# Fitting a minibinder to a lysine-rich face of dihydroorotate dehydrogenase

How does a small protein grip a surface where charged, polar and greasy side chains sit side by side? This site on Clostridium dihydroorotate dehydrogenase mixes lysines and histidines with valines and phenylalanines. A binder has to cover the nonpolar parts without stranding the polar groups next to them.

Target sequence: MRVLIIGGDNLESILCKLHEKGFNNIEHISGRDGWNKKTNMLVKSQKVDLVIVLVDFINHCVVKNTKERLKKSNIRAIFSKRSWVHLESHLNNFCAVRNA

Starting 79-residue minibinder: NEAELINVQSFFSDFFYYVSDEMRERIRKALSKKERKIFERLYRIFDEYYDEDEFLELYRKHRRRVLRIKREALRILRQ

Here is the predicted structure of the unmutated complex.
């Protein structure tokens, strides 16, 4: 499974916890510049299975545009606060039967 | 309580990202008039502009109805 994380600053604790959950192929970009050529390449050409957007410090307009782009591409996505308890709640939903 | 709040918040964030317009309308029509207004506010909060303060205010004021909306949405999704 290939995961792209957009946003956030220091992810060390989140990366450790994602690894413990079995997410071992993780790419991280800032998302501060919005949906750009690098974002598009990572999502579409490299067949990302899940995008995690950490919304805490990204402009509302950027988050909305990112959401619209991900929806148009039919990509599984999580929009979460940068905290493990919020992200874990989303991941439990993602790992549930809902996707199987 | 905080665990419930997190679960409700993550649920609606995921729900409004994935649910089709058709299914969203089907769920909206199954709600009471009061629940419908809250559902439409939740849609704006999570689909158009993620605004945590607005969600927290709505949840604090209408907790029981927000929880009922979640249960009804799940019931219909599982049909």
């Amino acid at each position: 499974m290939r995961v792209l994380i957009i946003g956030g600053d220091n992810l060390e604790s989140i990366l450790c916890k994602l690894h413990e959950k079995g997410f071992n192929n993780i790419e991280h970009i800032s998302g501060r510049d919005g949906w750009n050529k690098k974002t598009n390449m990572l999502v579409k050409s490299q067949k990302v299975d899940l995008v995690i957007v950490l919304v805490d410090f990204i402009n509302h307009c950027v988050v909305k545009n990112t959401k619209e782009r991900l929806k148009k591409s039919n990509i599984r996505a999580i929009f979460s606060k940068r905290s493990w308890v919020h992200l874990e709640s989303h991941l439990n939903n993602f790992c549930a039967v809902r996707n199987a | 309580n905080e665990a419930e709040l997190i679960n409700v918040q993550s649920f609606f964030s995921d729900f409004f990202y994935y649910v089709s317009d058709e299914m969203r309308e089907r769920i909206r029509k199954a709600l009471s008039k009061k629940e419908r207004k809250i559902f439409e506010r939740l849609y704006r909060i999570f689909d158009e502009y993620y605004d945590e303060d607005e969600f927290l205010e709505l949840y604090r004021k209408h907790r029981r109805r927000v929880l009922r909306i979640k249960r009804e949405a799940l019931r219909i999704l599982r049909q």

Nothing here is measured: the structures are predictions, and every verdict on binding is inferred from them. Each step edits the baseline, the best design so far. Residues numbered up to 52 are the binder's, and higher numbers are the target's unless marked otherwise.

## The first helix and the acidic stretch

What do Ser10Ala, Asp14Asn and Tyr18Asn do together? Ser10 hydrogen-bonds to target Ser89, Asp14 to His90, and Tyr18 to the Ala77 backbone while resting on Arg76. The variant ranks lower and is dropped. Ala10 keeps its packing without the hydrogen bond, Asn14 bonds to the His90 backbone, and Asn18 hardly reaches the target. Lost polar contacts may be responsible, though no edit is isolated.

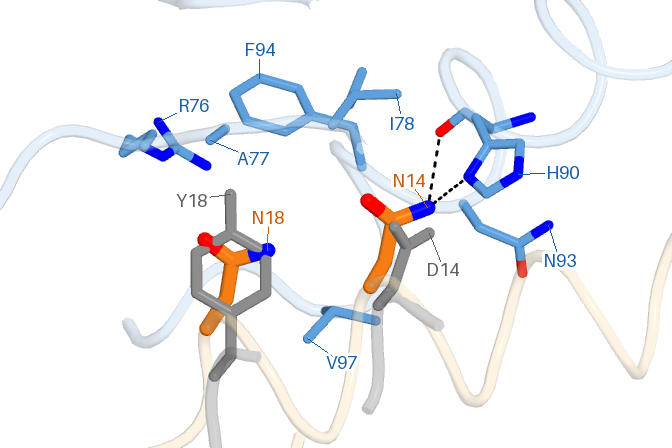
Asp14Asn and Tyr18Asn near target Arg76, Ala77 and His90, with old side chains gray, new ones orange and target residues blue. In every panel, a dashed line is a polar contact in that particular model; some don't hold up in repeat predictions, and the text doesn't count them.

How does Glu52Tyr fare, given that Glu52 forms a salt bridge with target Lys81? It is predicted to be tolerated, with no gain, so the baseline stays. Tyr52 lies against the lysine, and that packing perhaps offsets the missing charge pair.

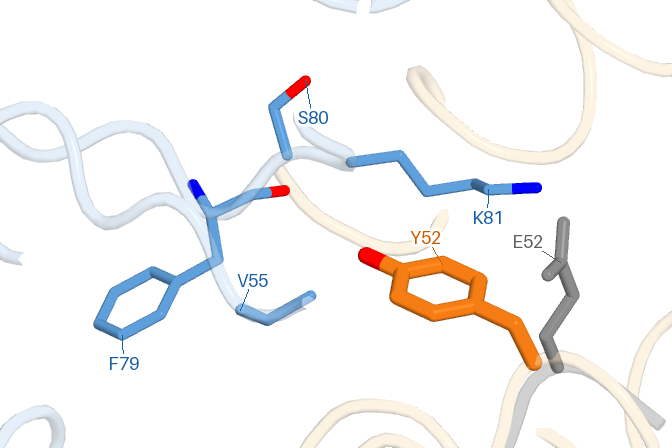
Glu52Tyr beside target Phe79 and Lys81.

What about Tyr17Asn, Tyr18Asn and Tyr50Glu? Tyr17 covers target Lys67, Leu70, Lys71, Ala77 and Phe79, Tyr18 meets Arg76 and Ala77, and Tyr50 touches Val55 and His60. The modelled interface improves greatly, and all three edits enter the baseline. Asn17 hydrogen-bonds to Lys67 and packs against Phe79, Asn18 preserves the Arg76 and Ala77 contacts, and Glu50 forms a salt bridge with Lys67. Giving that lysine polar partners plausibly helps, but the credit belongs to the set.

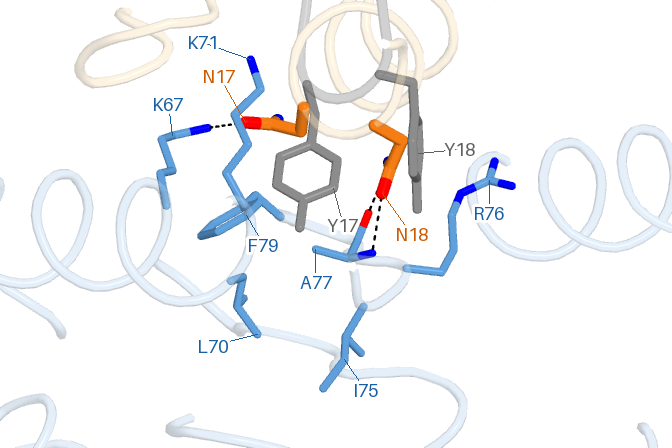
Tyr17Asn and Tyr18Asn near target Lys67, Arg76, Ala77 and Phe79.

What follows from Tyr49Glu, where the loop tyrosine leans on target His60? The design ranks about level, and the edit is not kept. Glu49 still meets His60, though Asp47 loses its links to Lys64. The His60 contact apparently does not require a ring.

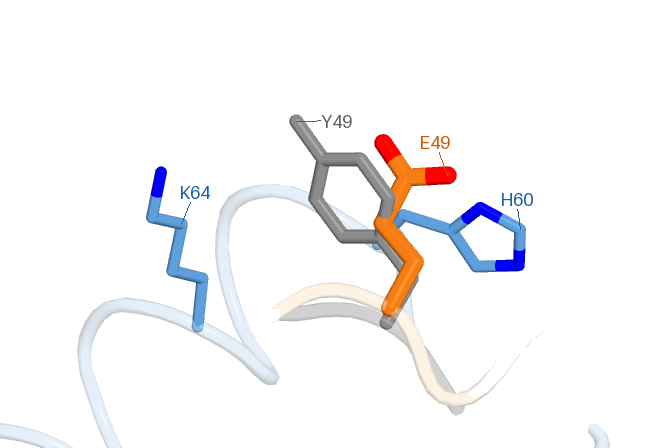
Tyr49Glu with target His60 and Lys64.

How do Asn7His, Glu48Val and Glu52Arg combine? Asn7 hydrogen-bonds to target Ser89, Glu48 grazes Val63, Lys64 and Lys67, and Glu52 pairs with Lys81. The result is far less likely to bind, by the model, and is discarded. His7 and Val48 make only glancing contact, while Arg52 brings positive charge close to Lys81. Repulsion is a reasonable suspect among the three changes.

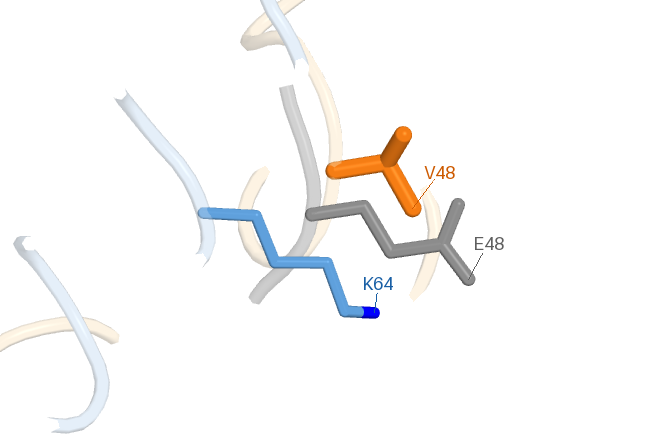
Glu48Val near target Lys64.

## Around target Lys67 and its flanks

What does Phe16Asn do at a position that only brushes target Lys71? It is predicted to be highly damaging, so Phe16 stays. Asn16 is just as remote, but Asn17 and the Phe46 backbone lose their hydrogen bonds to Lys67. The phenylalanine may support the binder's own fold and so position those groups.

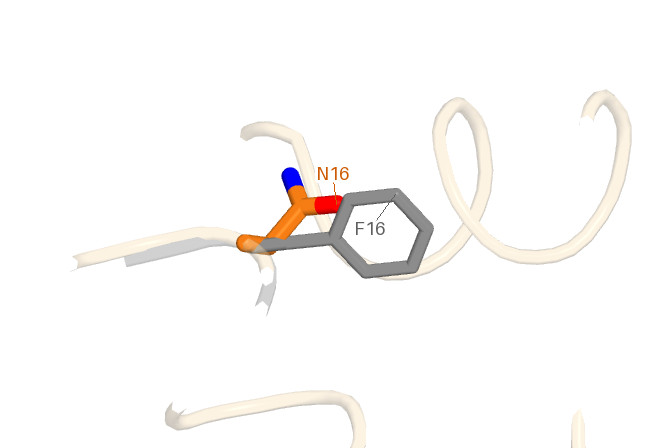
Phe16Asn, with no target residue close enough to draw.

And Asn17Gly, at the residue that bonds to target Lys67 and rests on Phe79? It ranks far lower and is set aside. The model cannot place this binder with confidence. Glycine removes the side chain behind both contacts and tends to loosen helices, and either effect could matter.

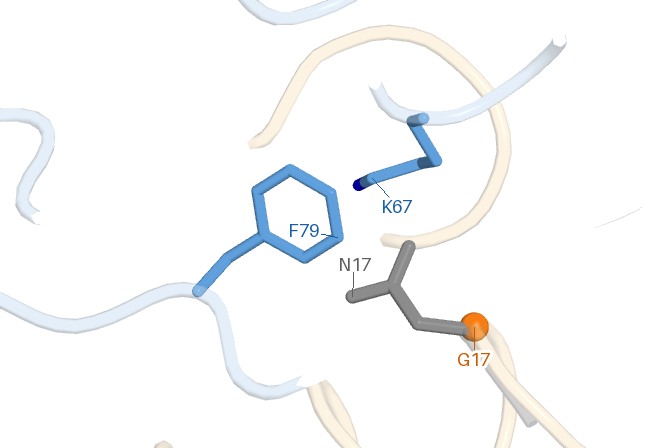
Asn17Gly with target Lys67 and Phe79.

What happens with Phe16His, which puts a different ring at that faint Lys71 contact? The modelled interface deteriorates sharply, leaving the baseline unchanged. His16 still only skims Lys71, and the same hydrogen bonds to Lys67 disappear. Both replacements are more polar than phenylalanine, suggesting that its hydrophobic bulk matters.

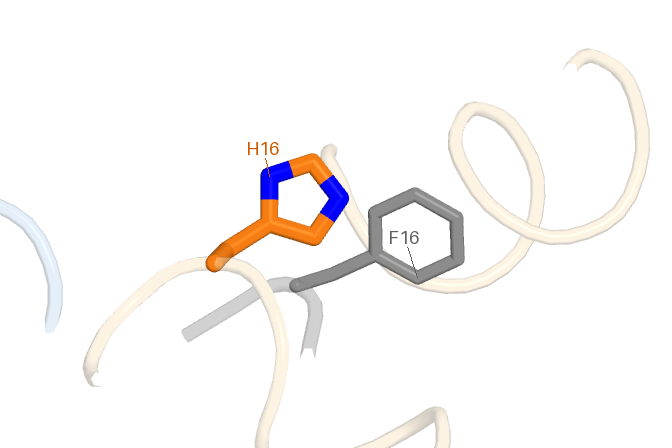
Phe16His, with no target residue within drawing range.

Where do Ile6Leu, Asp21Ser and Glu50Phe lead? Ile6 sits on target Val85 and His86, Asp21 scarcely meets Lys71, and Glu50 pairs with Lys67. This trio ranks much lower and is not adopted. Leu6 retains the packing, but neither Ser21 nor Phe50 holds a lasting contact. The missing salt bridge is a likely contributor.

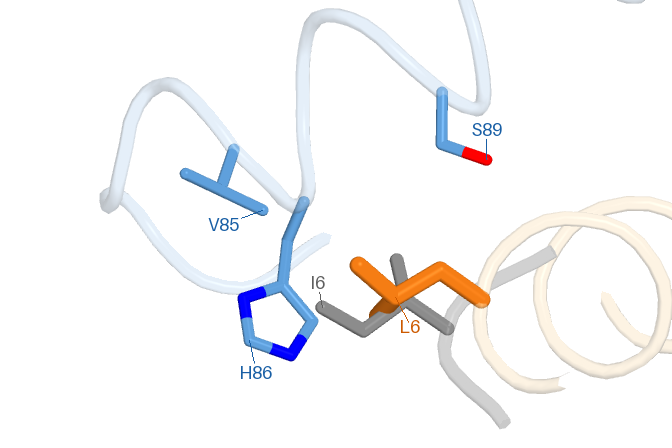
Ile6Leu against target Val85, His86 and Ser89.

What of Glu48Gln, Glu50Tyr and Glu52Lys? Glu48 lies loosely by target Lys64, while the other two glutamates pair with Lys67 and Lys81. The combination is predicted to be severely damaging and is dropped. None of the new residues engages the target steadily. Removing acids and adding a lysine probably suits this positive surface poorly.

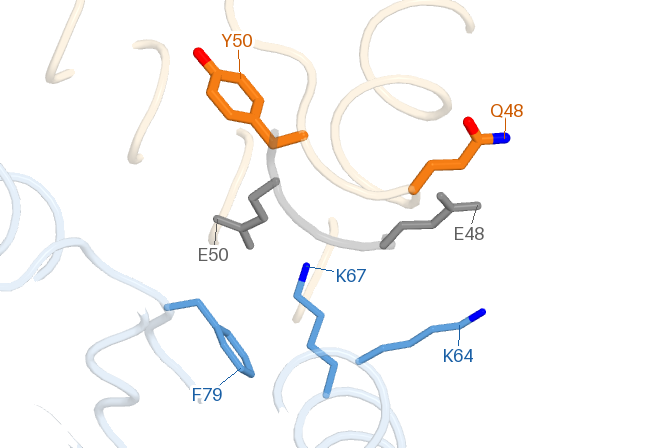
Glu50Tyr and Glu48Gln near target Lys64, Lys67 and Phe79.

## The target strand and the His90 helix

How does Asn18Ile compare, given that Asn18 touches target Arg76 and bonds to the Ala77 backbone? By the model it is much less likely to bind, so Asn18 remains. Ile18 keeps the packing but cannot make the side-chain hydrogen bond, which both tyrosine and asparagine can. The strand seems to want a polar partner.

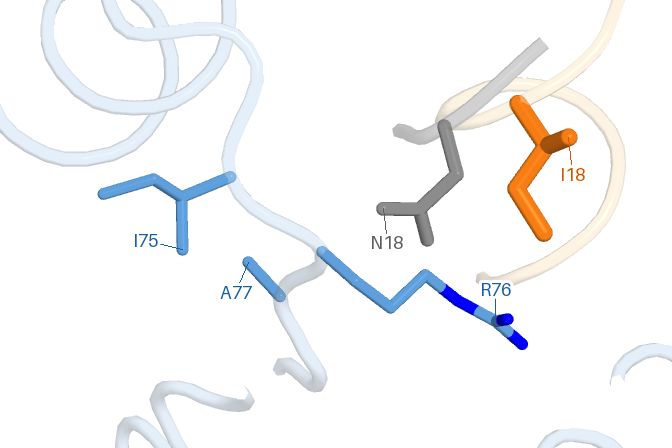
Asn18Ile beside target Ile75, Arg76 and Ala77.

What does Asp14Ser bring, where the aspartate hydrogen-bonds to target His90 and Asn93? It ranks far below the baseline and is discarded. Ser14 merely rests against Asn93, and Asn18 slips off Arg76. Serine may be a poor compromise: polar, without a bonding partner, and weak at holding a helix.

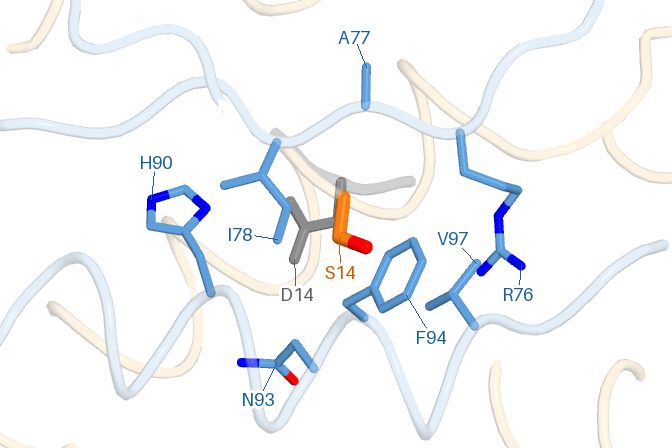
Asp14Ser facing target His90, Asn93 and Phe94.

And Asp14Ala, replacing the same partner of His90 and Asn93? This edit is predicted to be advantageous and joins the baseline. Ala14 packs against Asn93 and Phe94, Asn18 now reaches Phe94, and Phe11 meets Asn93. Since serine also gives up the aspartate's bonds, the gain probably comes from a small, nonpolar, helix-friendly residue settling beside Phe94.

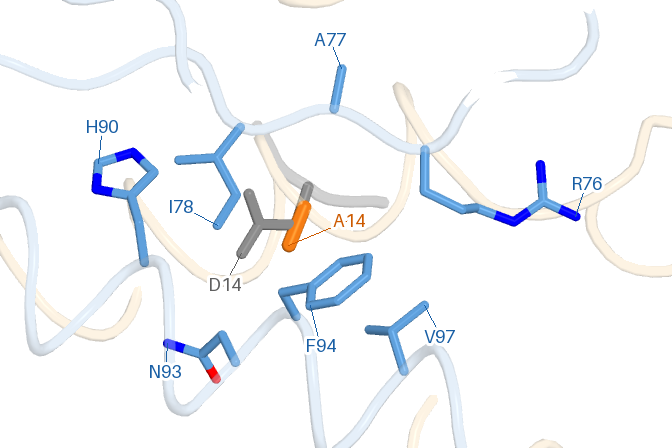
Asp14Ala facing target His90, Asn93 and Phe94.

## The third helix and its loop

What is the effect of Glu40Asp, at a residue with no lasting target contact? The ranking is essentially unchanged, and Glu40 stays. Asp40 is equally uninvolved, as expected for a like-charged swap away from the interface.

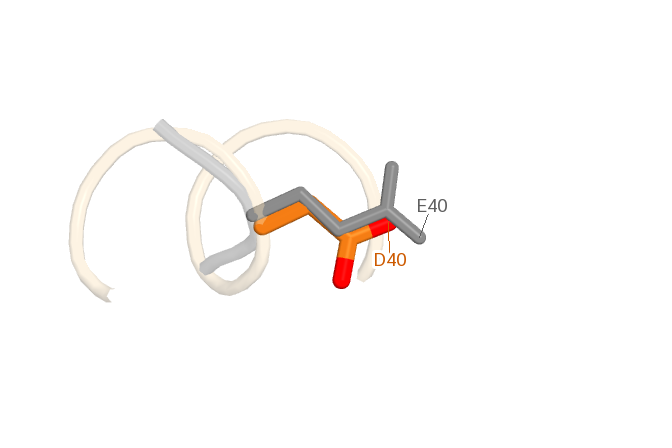
Glu40Asp, with no target residue near enough to show.

How about Tyr49Ser, now that the tyrosine covers both target His60 and Val63? The modelled interface deteriorates, and the edit is left behind. Ser49 touches His60 alone. Glutamate was tolerated here in an earlier baseline, so side-chain reach may count for more than aromatic character.

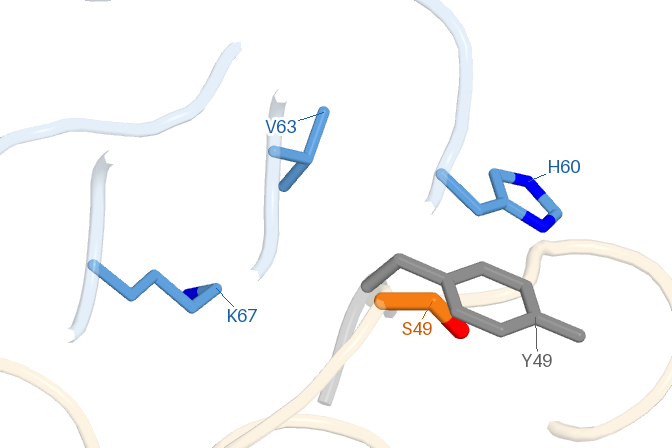
Tyr49Ser near target His60, Val63 and Lys67.

## Around target Ser89 and Asn93

What comes of Ser10Gln, Asn18Tyr and Glu50Ala? Ser10 bonds to target Ser89 and Asn93, Asn18 contacts Arg76, Ala77 and Phe94, and Glu50 pairs with Lys67. The variant ranks far lower and is dropped. No reliable arrangement emerges, so crowding at position 10 and a lost salt bridge are only possibilities.

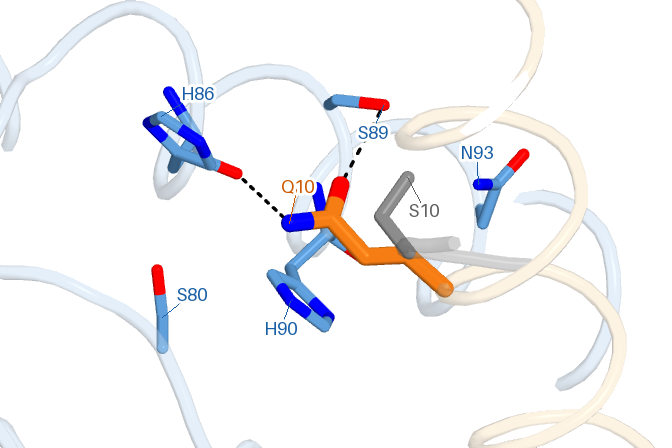
Ser10Gln near target His86, Ser89, His90 and Asn93.

What about Asn7His, Ser10Leu and Glu52Gln? The Asn7 backbone bonds to target Asn93, Ser10 to Ser89 and Asn93, and Glu52 pairs with Lys81. Together they are predicted to be very damaging, and none is kept. The binder's placement is again uncertain. Leucine lacks serine's hydroxyl and needs more room, which may contribute.

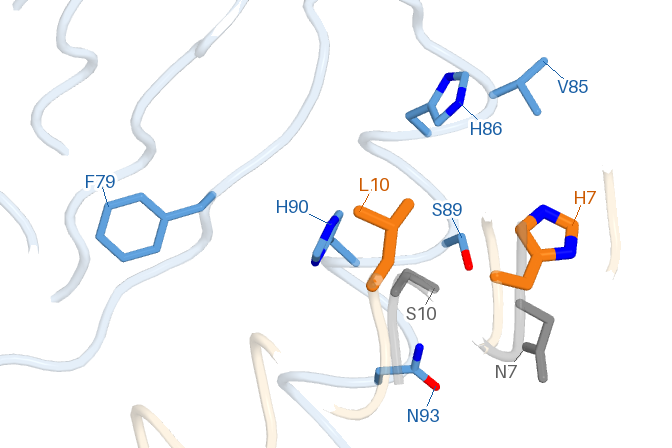
Ser10Leu and Asn7His near target Ser89, His90 and Asn93.

How do Ser10Phe, Ala14Leu and Glu52Gln fare? Ser10 nestles against target Ser89 and His90, Ala14 against Asn93 and Phe94, and Glu52 pairs with Lys81. This design is far less likely to bind, by the model, and the baseline stands. With no trustworthy complex to inspect, one guess is that the larger side chains push the helices apart.

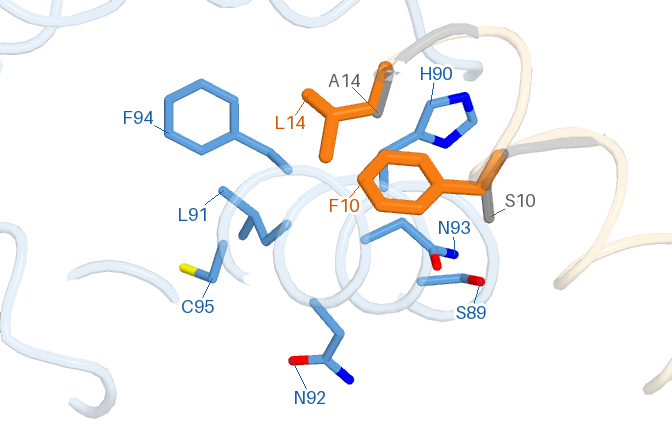
Ser10Phe and Ala14Leu laid onto the earlier design's pose, beside target Ser89, His90, Asn93 and Phe94.

## What this target asks for

The best design carries Asp14Ala, Tyr17Asn, Tyr18Asn and Tyr50Glu. It ranks far higher than the start, with a confidently predicted interface.

Its sequence: NEAELINVQSFFSAFFNNVSDEMRERIRKALSKKERKIFERLYRIFDEYEDEDEFLELYRKHRRRVLRIKREALRILRQ

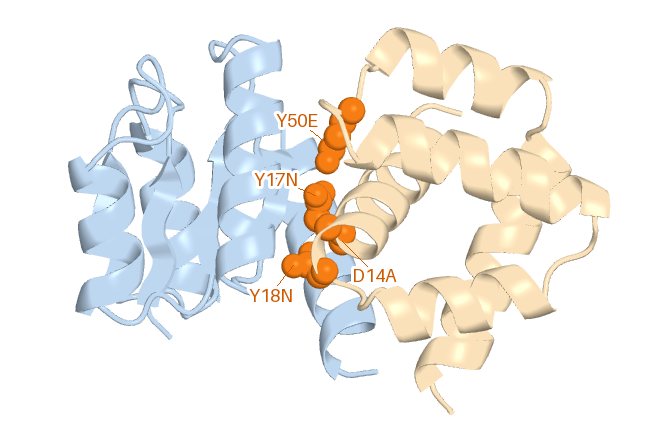
The final complex, with the target pale blue, the binder pale orange and side chains that differ from the start as orange spheres.

The predictions favor polar and acidic partners for the target's lysines. Asn17, Glu50 and the Phe46 backbone converge on Lys67, while Asp47 pairs with Lys71 and Glu52 with Lys81. Position 52 also accepted tyrosine, but both variants with a positive charge there ranked far lower, as did every variant that gave up Glu50, always alongside other edits.

Along the first helix, they favor alanine at 14 beside target Phe94 and a hydrogen-bonding side chain at 18 for the Ala77 backbone. Serine looks well suited to 10, though it was never changed alone. Ile6, Phe11, Tyr49 and the binder's Leu77 supply the surrounding packing.

The model argues against glycine at 17, isoleucine at 18, serine at 14 or 49 and, more tentatively, bulk at 10 and 14. It also argues against polar replacements for Phe16, which seems to support the interface while hardly touching the target.